Substitutions in a minibinder against Strongyloides ribosome-binding factor A

Target sequence (ribosome-binding factor A, possibly a single domain): MNYNIEVEKKLKRNLTKFKHIIDGIVQDIVYKEINNIVMYKKVNSTSDISDILKPYVIELSLLVEKRNNIDFKNISFIELSELEFQKEILRQLIITLRNKLGNLYIETLNVEKNDNLLKQSKSNKTSILKHLKKILFH

Starting binder, 63 residues: MKRFKELFSSPEYKPFFEANGELNEAEEEAERNPSEASYKRALEKREKFDKAEEAFVKLAKRL

Structure prediction before any mutation:
């Protein structure tokens, strides 16, 4: 009982200490992933968002299972801290990326609605891409 | 996913966590046994950690 409580307190302290590092890593990875998606993929539905997130969700599930199956006699605090650090980065990646992809999807719908009203823009794809990049990376 | 996995296989990753653990132990020892020697050791571990942290953060930005 006491040992598990003290370990949990130390793990939380480490994650708090590293909050700025975690946030920076998450923002850098999300920025690069969103740029790649905008250039090469379409986000036309919530199913597209789920498909993009799926590898991250699977990896988080694997790390959660690894955490749940830890033999405490065979793991150091450093190894446990590394596992929790990786889990937290994945949680924040999924949250941040899902939010950005949701915004991208909503803005795609708005531009398509306006295009249907105009029906004359020859540079719609280029304009859509510029607009979406501006919103996502303001 | 590639960038996430590359981060944790990088040579900067393990020294960052090792230096953090060593610093925490040195600071706890200085709190339990205040002395010039324990304070000096904690400062040395802090310098090592700061360098390891800087290297890890620079790696993360390059990926």
């Amino acid at each position: 009982m006491n040992y598990n409580i003290e370990v949990e307190k130390k793990l939380k302290r480490n994650l708090t200490k590293f909050k700025h590092i975690i946030d920076g890593i998450v923002q850098d990875i999300v920025y690069k992933e969103i740029n790649n998606i905008v250039m090469y993929k379409k986000v036309n539905s919530t199913s597209d968002i789920s498909d993009i997130l799926k590898p991250y969700v699977i990896e988080l599930s694997l790390l959660v299972e690894k955490r749940n199956n830890i033999d405490f006699k065979n793991i150091s605090f450093i190894e446990l801290s590394e596992l929790e650090f990786q889990k937290e980065i994945l949680r924040q990646l999924i949250i941040t990326l899902r939010n950005k992809l949701g915004n991208l999807y909503i803005e795609t719908l708005n531009v398509e609605k306006n295009d249907n009203l105009l029906k004359q823009s020859k540079s719609n794809k280029t304009s859509i891409l510029k607009h979406l990049k501006k919103i996502l990376f303001h | 996913m590639k960038r996430f996995k590359e981060l944790f296989s990088s040579p900067e990753y393990k020294p960052f966590f090792e230096a953090n653990g060593e610093l925490n132990e040195a600071e706890e020892e200085a709190e339990r046994n205040p002395s010039e020697a324990s304070y000096k050791r904690a400062l040395e571990k802090r310098e090592k950690f700061d360098k390891a942290e800087e290297a890890f953060v620079k790696l993360a930005k390059r990926l």

The site was helical, with a hydrophobic surface formed by target F18, I21, I25, F85, I89 and L90 and bordered by charged residues such as K17, K32, E59 and E82. The binder met it with three helices and both chain ends. All structures and binding outcomes reported here came from computation, and none was measured. Each variant was made from the running best and compared with it. Residues belong to the binder unless assigned to the target.

1. R3Y was predicted to be harmless but no help. In helix 1, arginine had formed a salt bridge with target E33 while sitting near the like charge of target K32. Tyrosine lay against both and reached target I29. Losing an attraction and a repulsion together may have evened out, and R3 was retained.

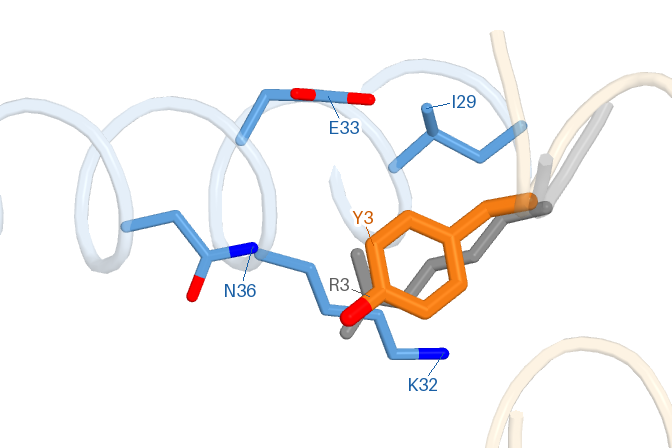
R3Y beside target I29, K32, E33 and N36, with the old side chain in gray, the new one in orange and target residues in blue. Throughout, dashed lines are the polar contacts of just the one model drawn; the text follows the consensus of the predictions, so the two can differ.

2. E28D left predicted binding about the same. The helix 2 glutamate had only grazed target K10, whereas the shorter aspartate formed a salt bridge with target R13. The new pairing brought no evident benefit and was not kept.

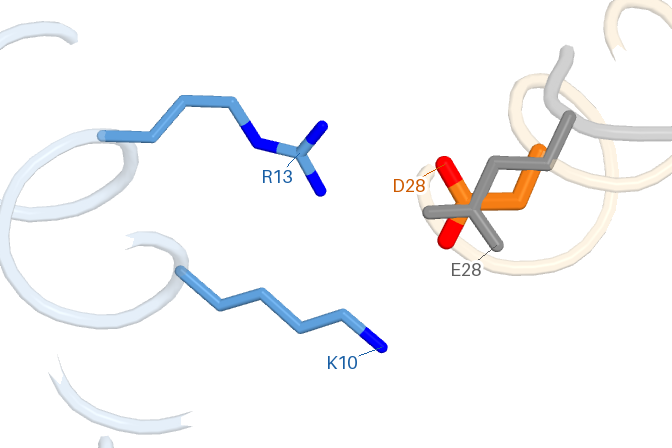
E28D with target K10 and R13.

3. R62Q was about as likely to bind, by the model, as the starting design. Near the end of helix 3, both side chains made only marginal contact with target K32, so the charge here probably mattered little. The starting design remained the running best.

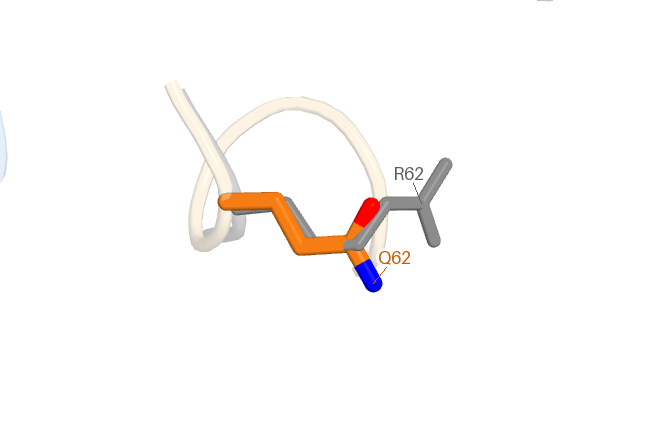
R62Q, with no target residue close enough to be drawn.

4. F8M was predicted to bind better and became the running best. The helix 1 phenylalanine had rested against target F85, Q86 and I89; methionine kept F85 and Q86 but gave up I89. A flexible hydrophobic chain may have fitted more easily than a rigid ring, although the contacts alone did not explain the gain.

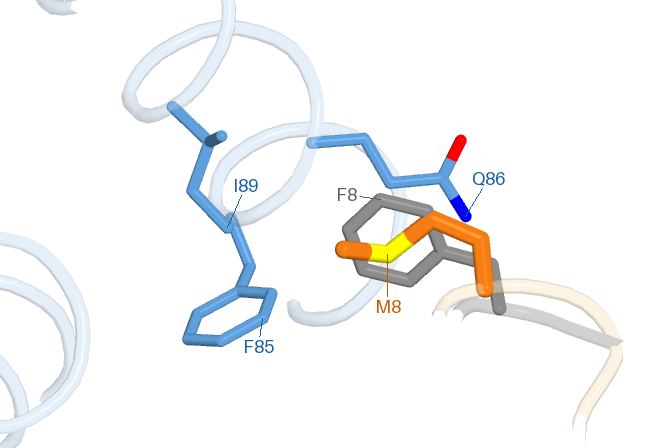
F8M with target F85, Q86 and I89.

5. L23P weakened predicted binding and was discarded. Leucine had only brushed target K17, and proline made no consistent contact with the target. The hydrogen bond from N20 to target K17 also disappeared. Proline lacks a backbone amide hydrogen and may have disturbed helix 2.

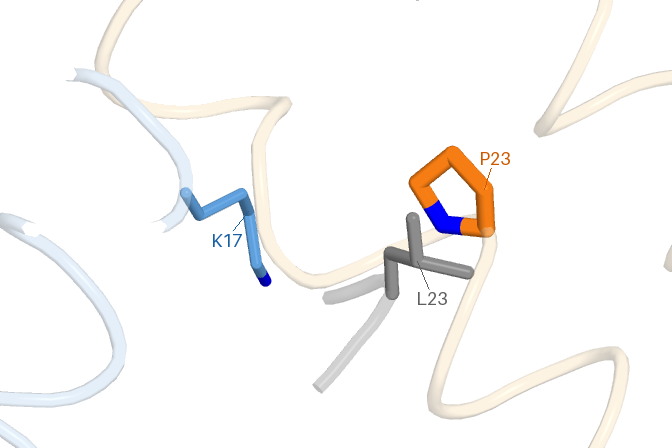
L23P with target K17.

6. F49W gave a better predicted binder and was carried forward alongside M8. In helix 3, tryptophan preserved the contacts of phenylalanine with target K17 and F18 and extended to target I21. Elsewhere, E27 gained a salt bridge with target K17 and Y13 a hydrogen bond to target E82, while N20 lost its bond to target K17. The larger ring plausibly covered this end of the hydrophobic surface more fully.

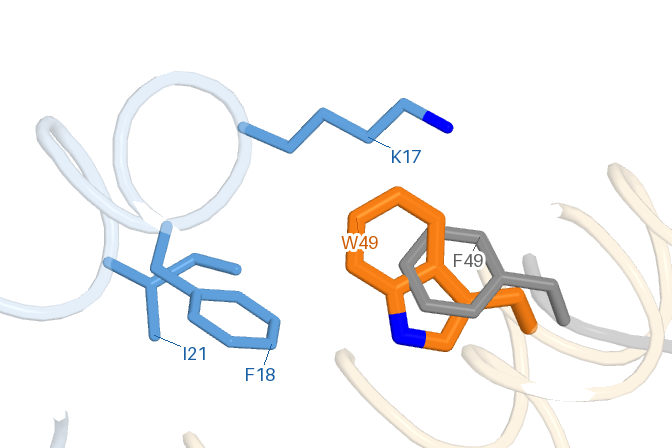
F49W with target K17, F18 and I21.

7. K5I was predicted to be harmful and was dropped. The helix 1 lysine had formed a salt bridge with target E59, while isoleucine found no stable partner on the target. A short nonpolar side chain could not replace that charge pairing, which probably accounted for the loss.

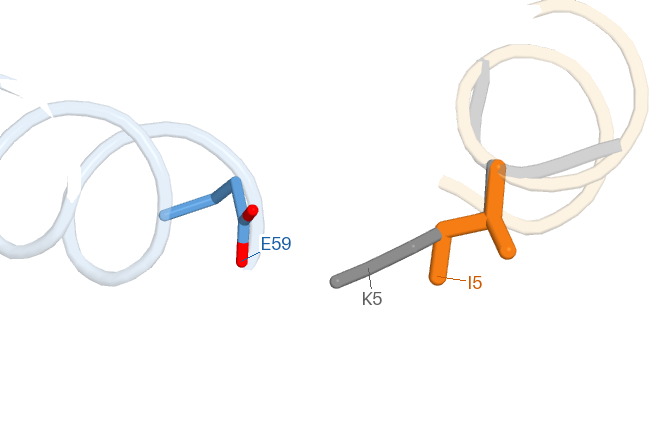
K5I with target E59.

8. A60G was far less likely to bind, by the model, and was rejected. Late in helix 3, alanine had donated little bulk but had hydrogen-bonded to target K32 through its backbone. Glycine lost that bond and only skimmed target D28 and K32. Since glycine offers the same backbone groups, the likely cause was a looser helix or the loss of a methyl group near target I25.

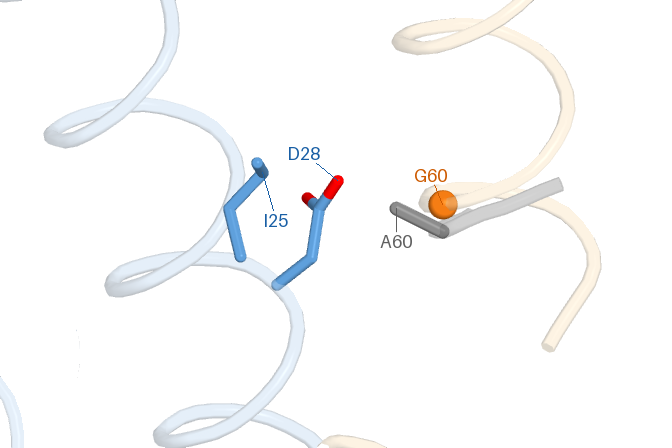
A60G with target I25 and D28.

9. F4M was predicted to bind much worse, so F4 stayed. The helix 1 ring had lain against target Q86, I89 and L90, and methionine held only I89 and L90. Neighboring M8 also lost contact with target F85. Hydrophobicity alone was apparently insufficient here, suggesting a need for the breadth and rigidity of the ring.

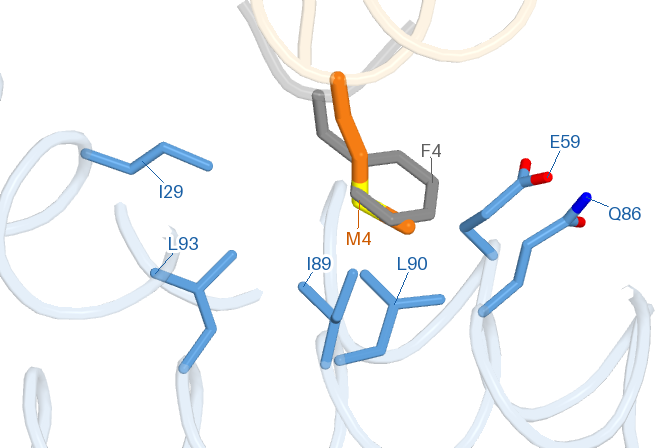
F4M with target I29, E59, Q86, I89, L90 and L93.

10. F4E made predicted binding far weaker and was discarded. The model could not place this variant reliably on the target, so no new contacts could be read. Glutamate removed the ring and would have set a charge against target I89 and L90, where shedding its water would probably be costly.

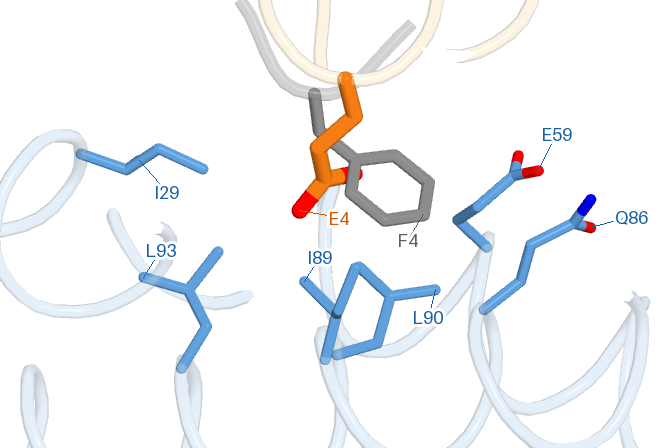
F4E with target I29, E59, Q86, I89, L90 and L93.

11. L63V yielded a poorer predicted binder and was not kept. The terminal leucine had made slight contact with target K32, and valine gained a backbone hydrogen bond to it. Far from the substitution, Y13 lost its hydrogen bond to target E82. The local contacts did not account for the decline.

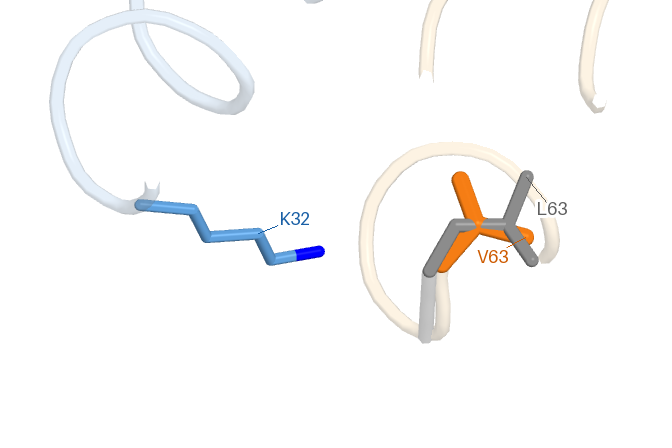
L63V with target K32.

12. F56L made little difference to predicted binding. The helix 3 phenylalanine had pressed against target I25 and F85, which the smaller leucine scarcely reached. New contacts from A60 to target I25 and from Y13 to target F85 may have compensated. The running best kept F56.

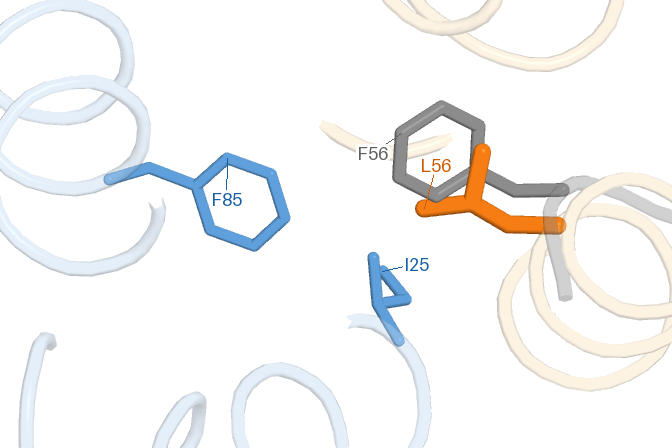
F56L with target I25 and F85.

13. E28F was predicted to be neutral and was not adopted. In the running best, glutamate formed a salt bridge with target K10; phenylalanine instead lay along target K10 and R13, while N24 reached target F77. As with E28D, one interaction replaced another without evident effect, suggesting a tolerant position at the rim.

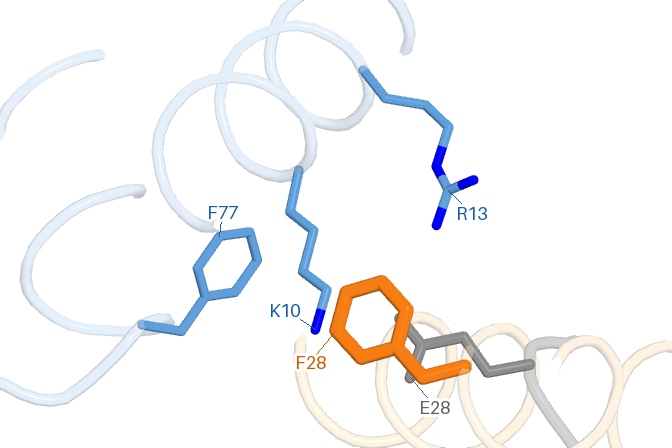
E28F with target K10, R13 and F77.

14. F4N was predicted to be very harmful and was rejected. The contacts of phenylalanine with target Q86, I89 and L90 gave way to a complex too uncertain to interpret. Asparagine is uncharged, so together with F4M and F4E this pointed to loss of the large aromatic side chain as the shared problem.

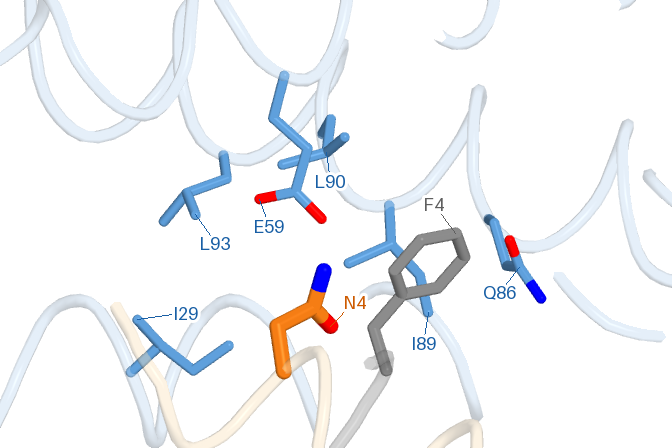
F4N with target I29, E59, Q86, I89, L90 and L93.

15. L23I was less likely to bind, by the model, and L23 was retained. Isoleucine lost the faint contact with target K17, and A60 lost its backbone bond to target K32. The interface offered little explanation. Both isoleucine and proline favor helices less than leucine does, so L23 may have served mainly to support the binder's fold.

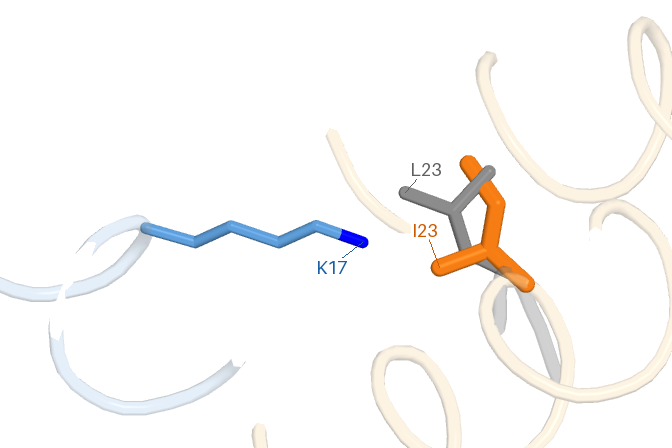
L23I with target K17.

16. E53L gave a much poorer predicted binder and was dropped. In helix 3, both glutamate and leucine contacted target I21, but the variant lost the bonds from Y13 to target E82 and from E28 to target K10. The local contacts did not explain so large an effect. Glutamate had hydrogen-bonded to target H20 in the K5I and L23I variants, hinting at a polar role that leucine could not fill.

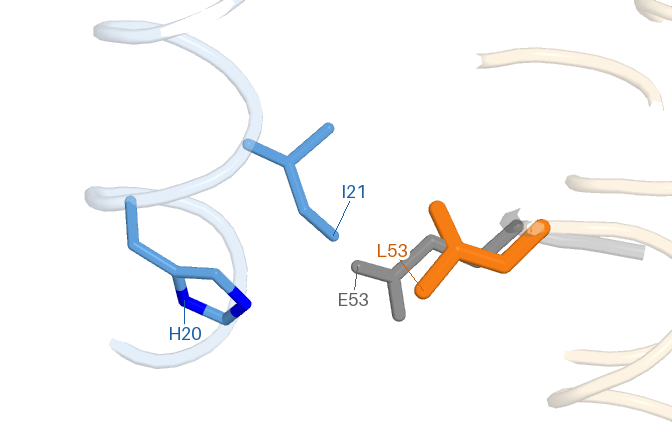
E53L with target H20 and I21.

17. V57L strengthened predicted binding and became the running best. Valine in helix 3 had hardly reached target I21, whereas leucine settled against target I21 and G24, and F56 also gained contact with target I21. The longer side chain probably filled the space left open by the target glycine, and leucine also suits a helix better than valine.

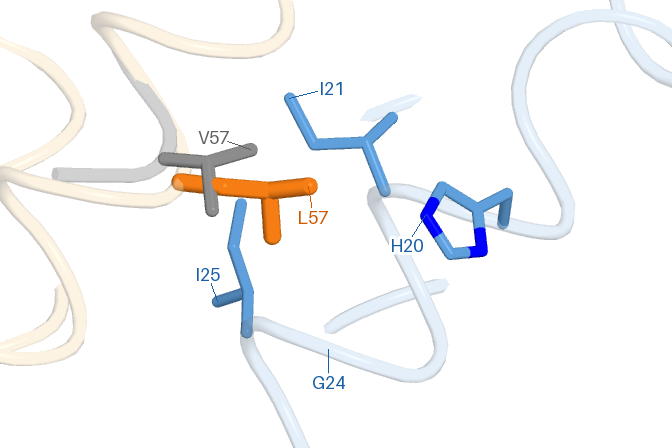
V57L with target H20, I21, G24 and I25.

18. A60R was predicted to bind far worse and was not kept. Alanine had contacted target I25 and bonded through its backbone to target K32. Arginine lost that bond but lay against target G24 and I25, hydrogen-bonded to the backbone of target G24 and formed a salt bridge with target D28. Meanwhile M8, Y13 and W49 lost interactions with target F85, E82 and K17, respectively, suggesting that the added bulk shifted the binder. With glycine also disfavored, alanine appeared well sized for this position.

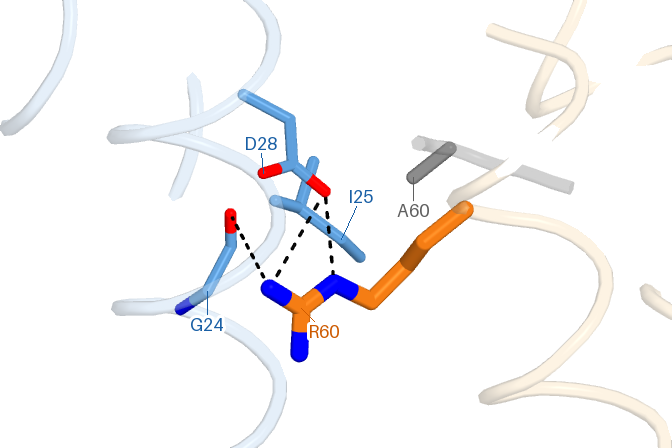
A60R with target G24, I25 and D28.

The best design overall was F8M/F49W/V57L. It was predicted to bind far better than the starting design, and its interface was modelled with confidence.

Final sequence: MKRFKELMSSPEYKPFFEANGELNEAEEEAERNPSEASYKRALEKREKWDKAEEAFLKLAKRL

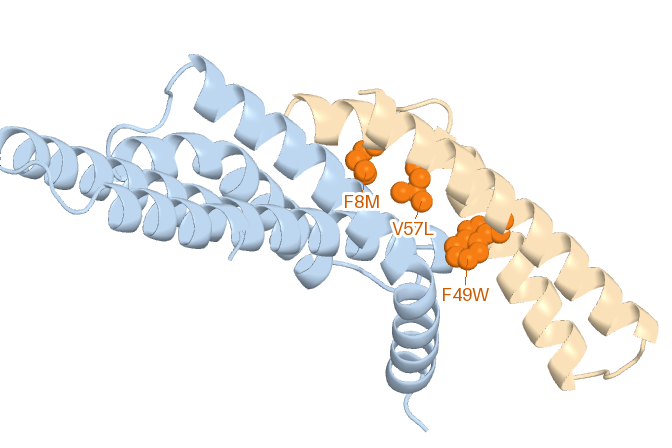
The final complex, with the target in pale blue, the binder in pale orange and the side chains that differ from the start as orange spheres.

For this target, the predictions favored well-fitted hydrophobic side chains along the helical surface: phenylalanine at binder position 4 against target Q86, I89 and L90, methionine at 8 against target F85 and Q86, tryptophan at 49 against target K17 and F18, and leucine at 57 against target I21 and G24. F16 and F17 also covered target F18 and F85, and Y13 hydrogen-bonded to target E82 and Q86, although these were never varied. The predictions further favored a small alanine at 60, lysine at 5 opposite target E59, glutamate at 53, and leucine at 23 and 63. Positions 3, 28, 56 and 62 tolerated the substitutions tried. The changes to avoid, by the model, were removing the ring at 4, placing glycine or a bulky arginine at 60, making 5 or 53 nonpolar, and putting weaker helix formers at 23. An added salt bridge was not in itself enough to improve predicted binding.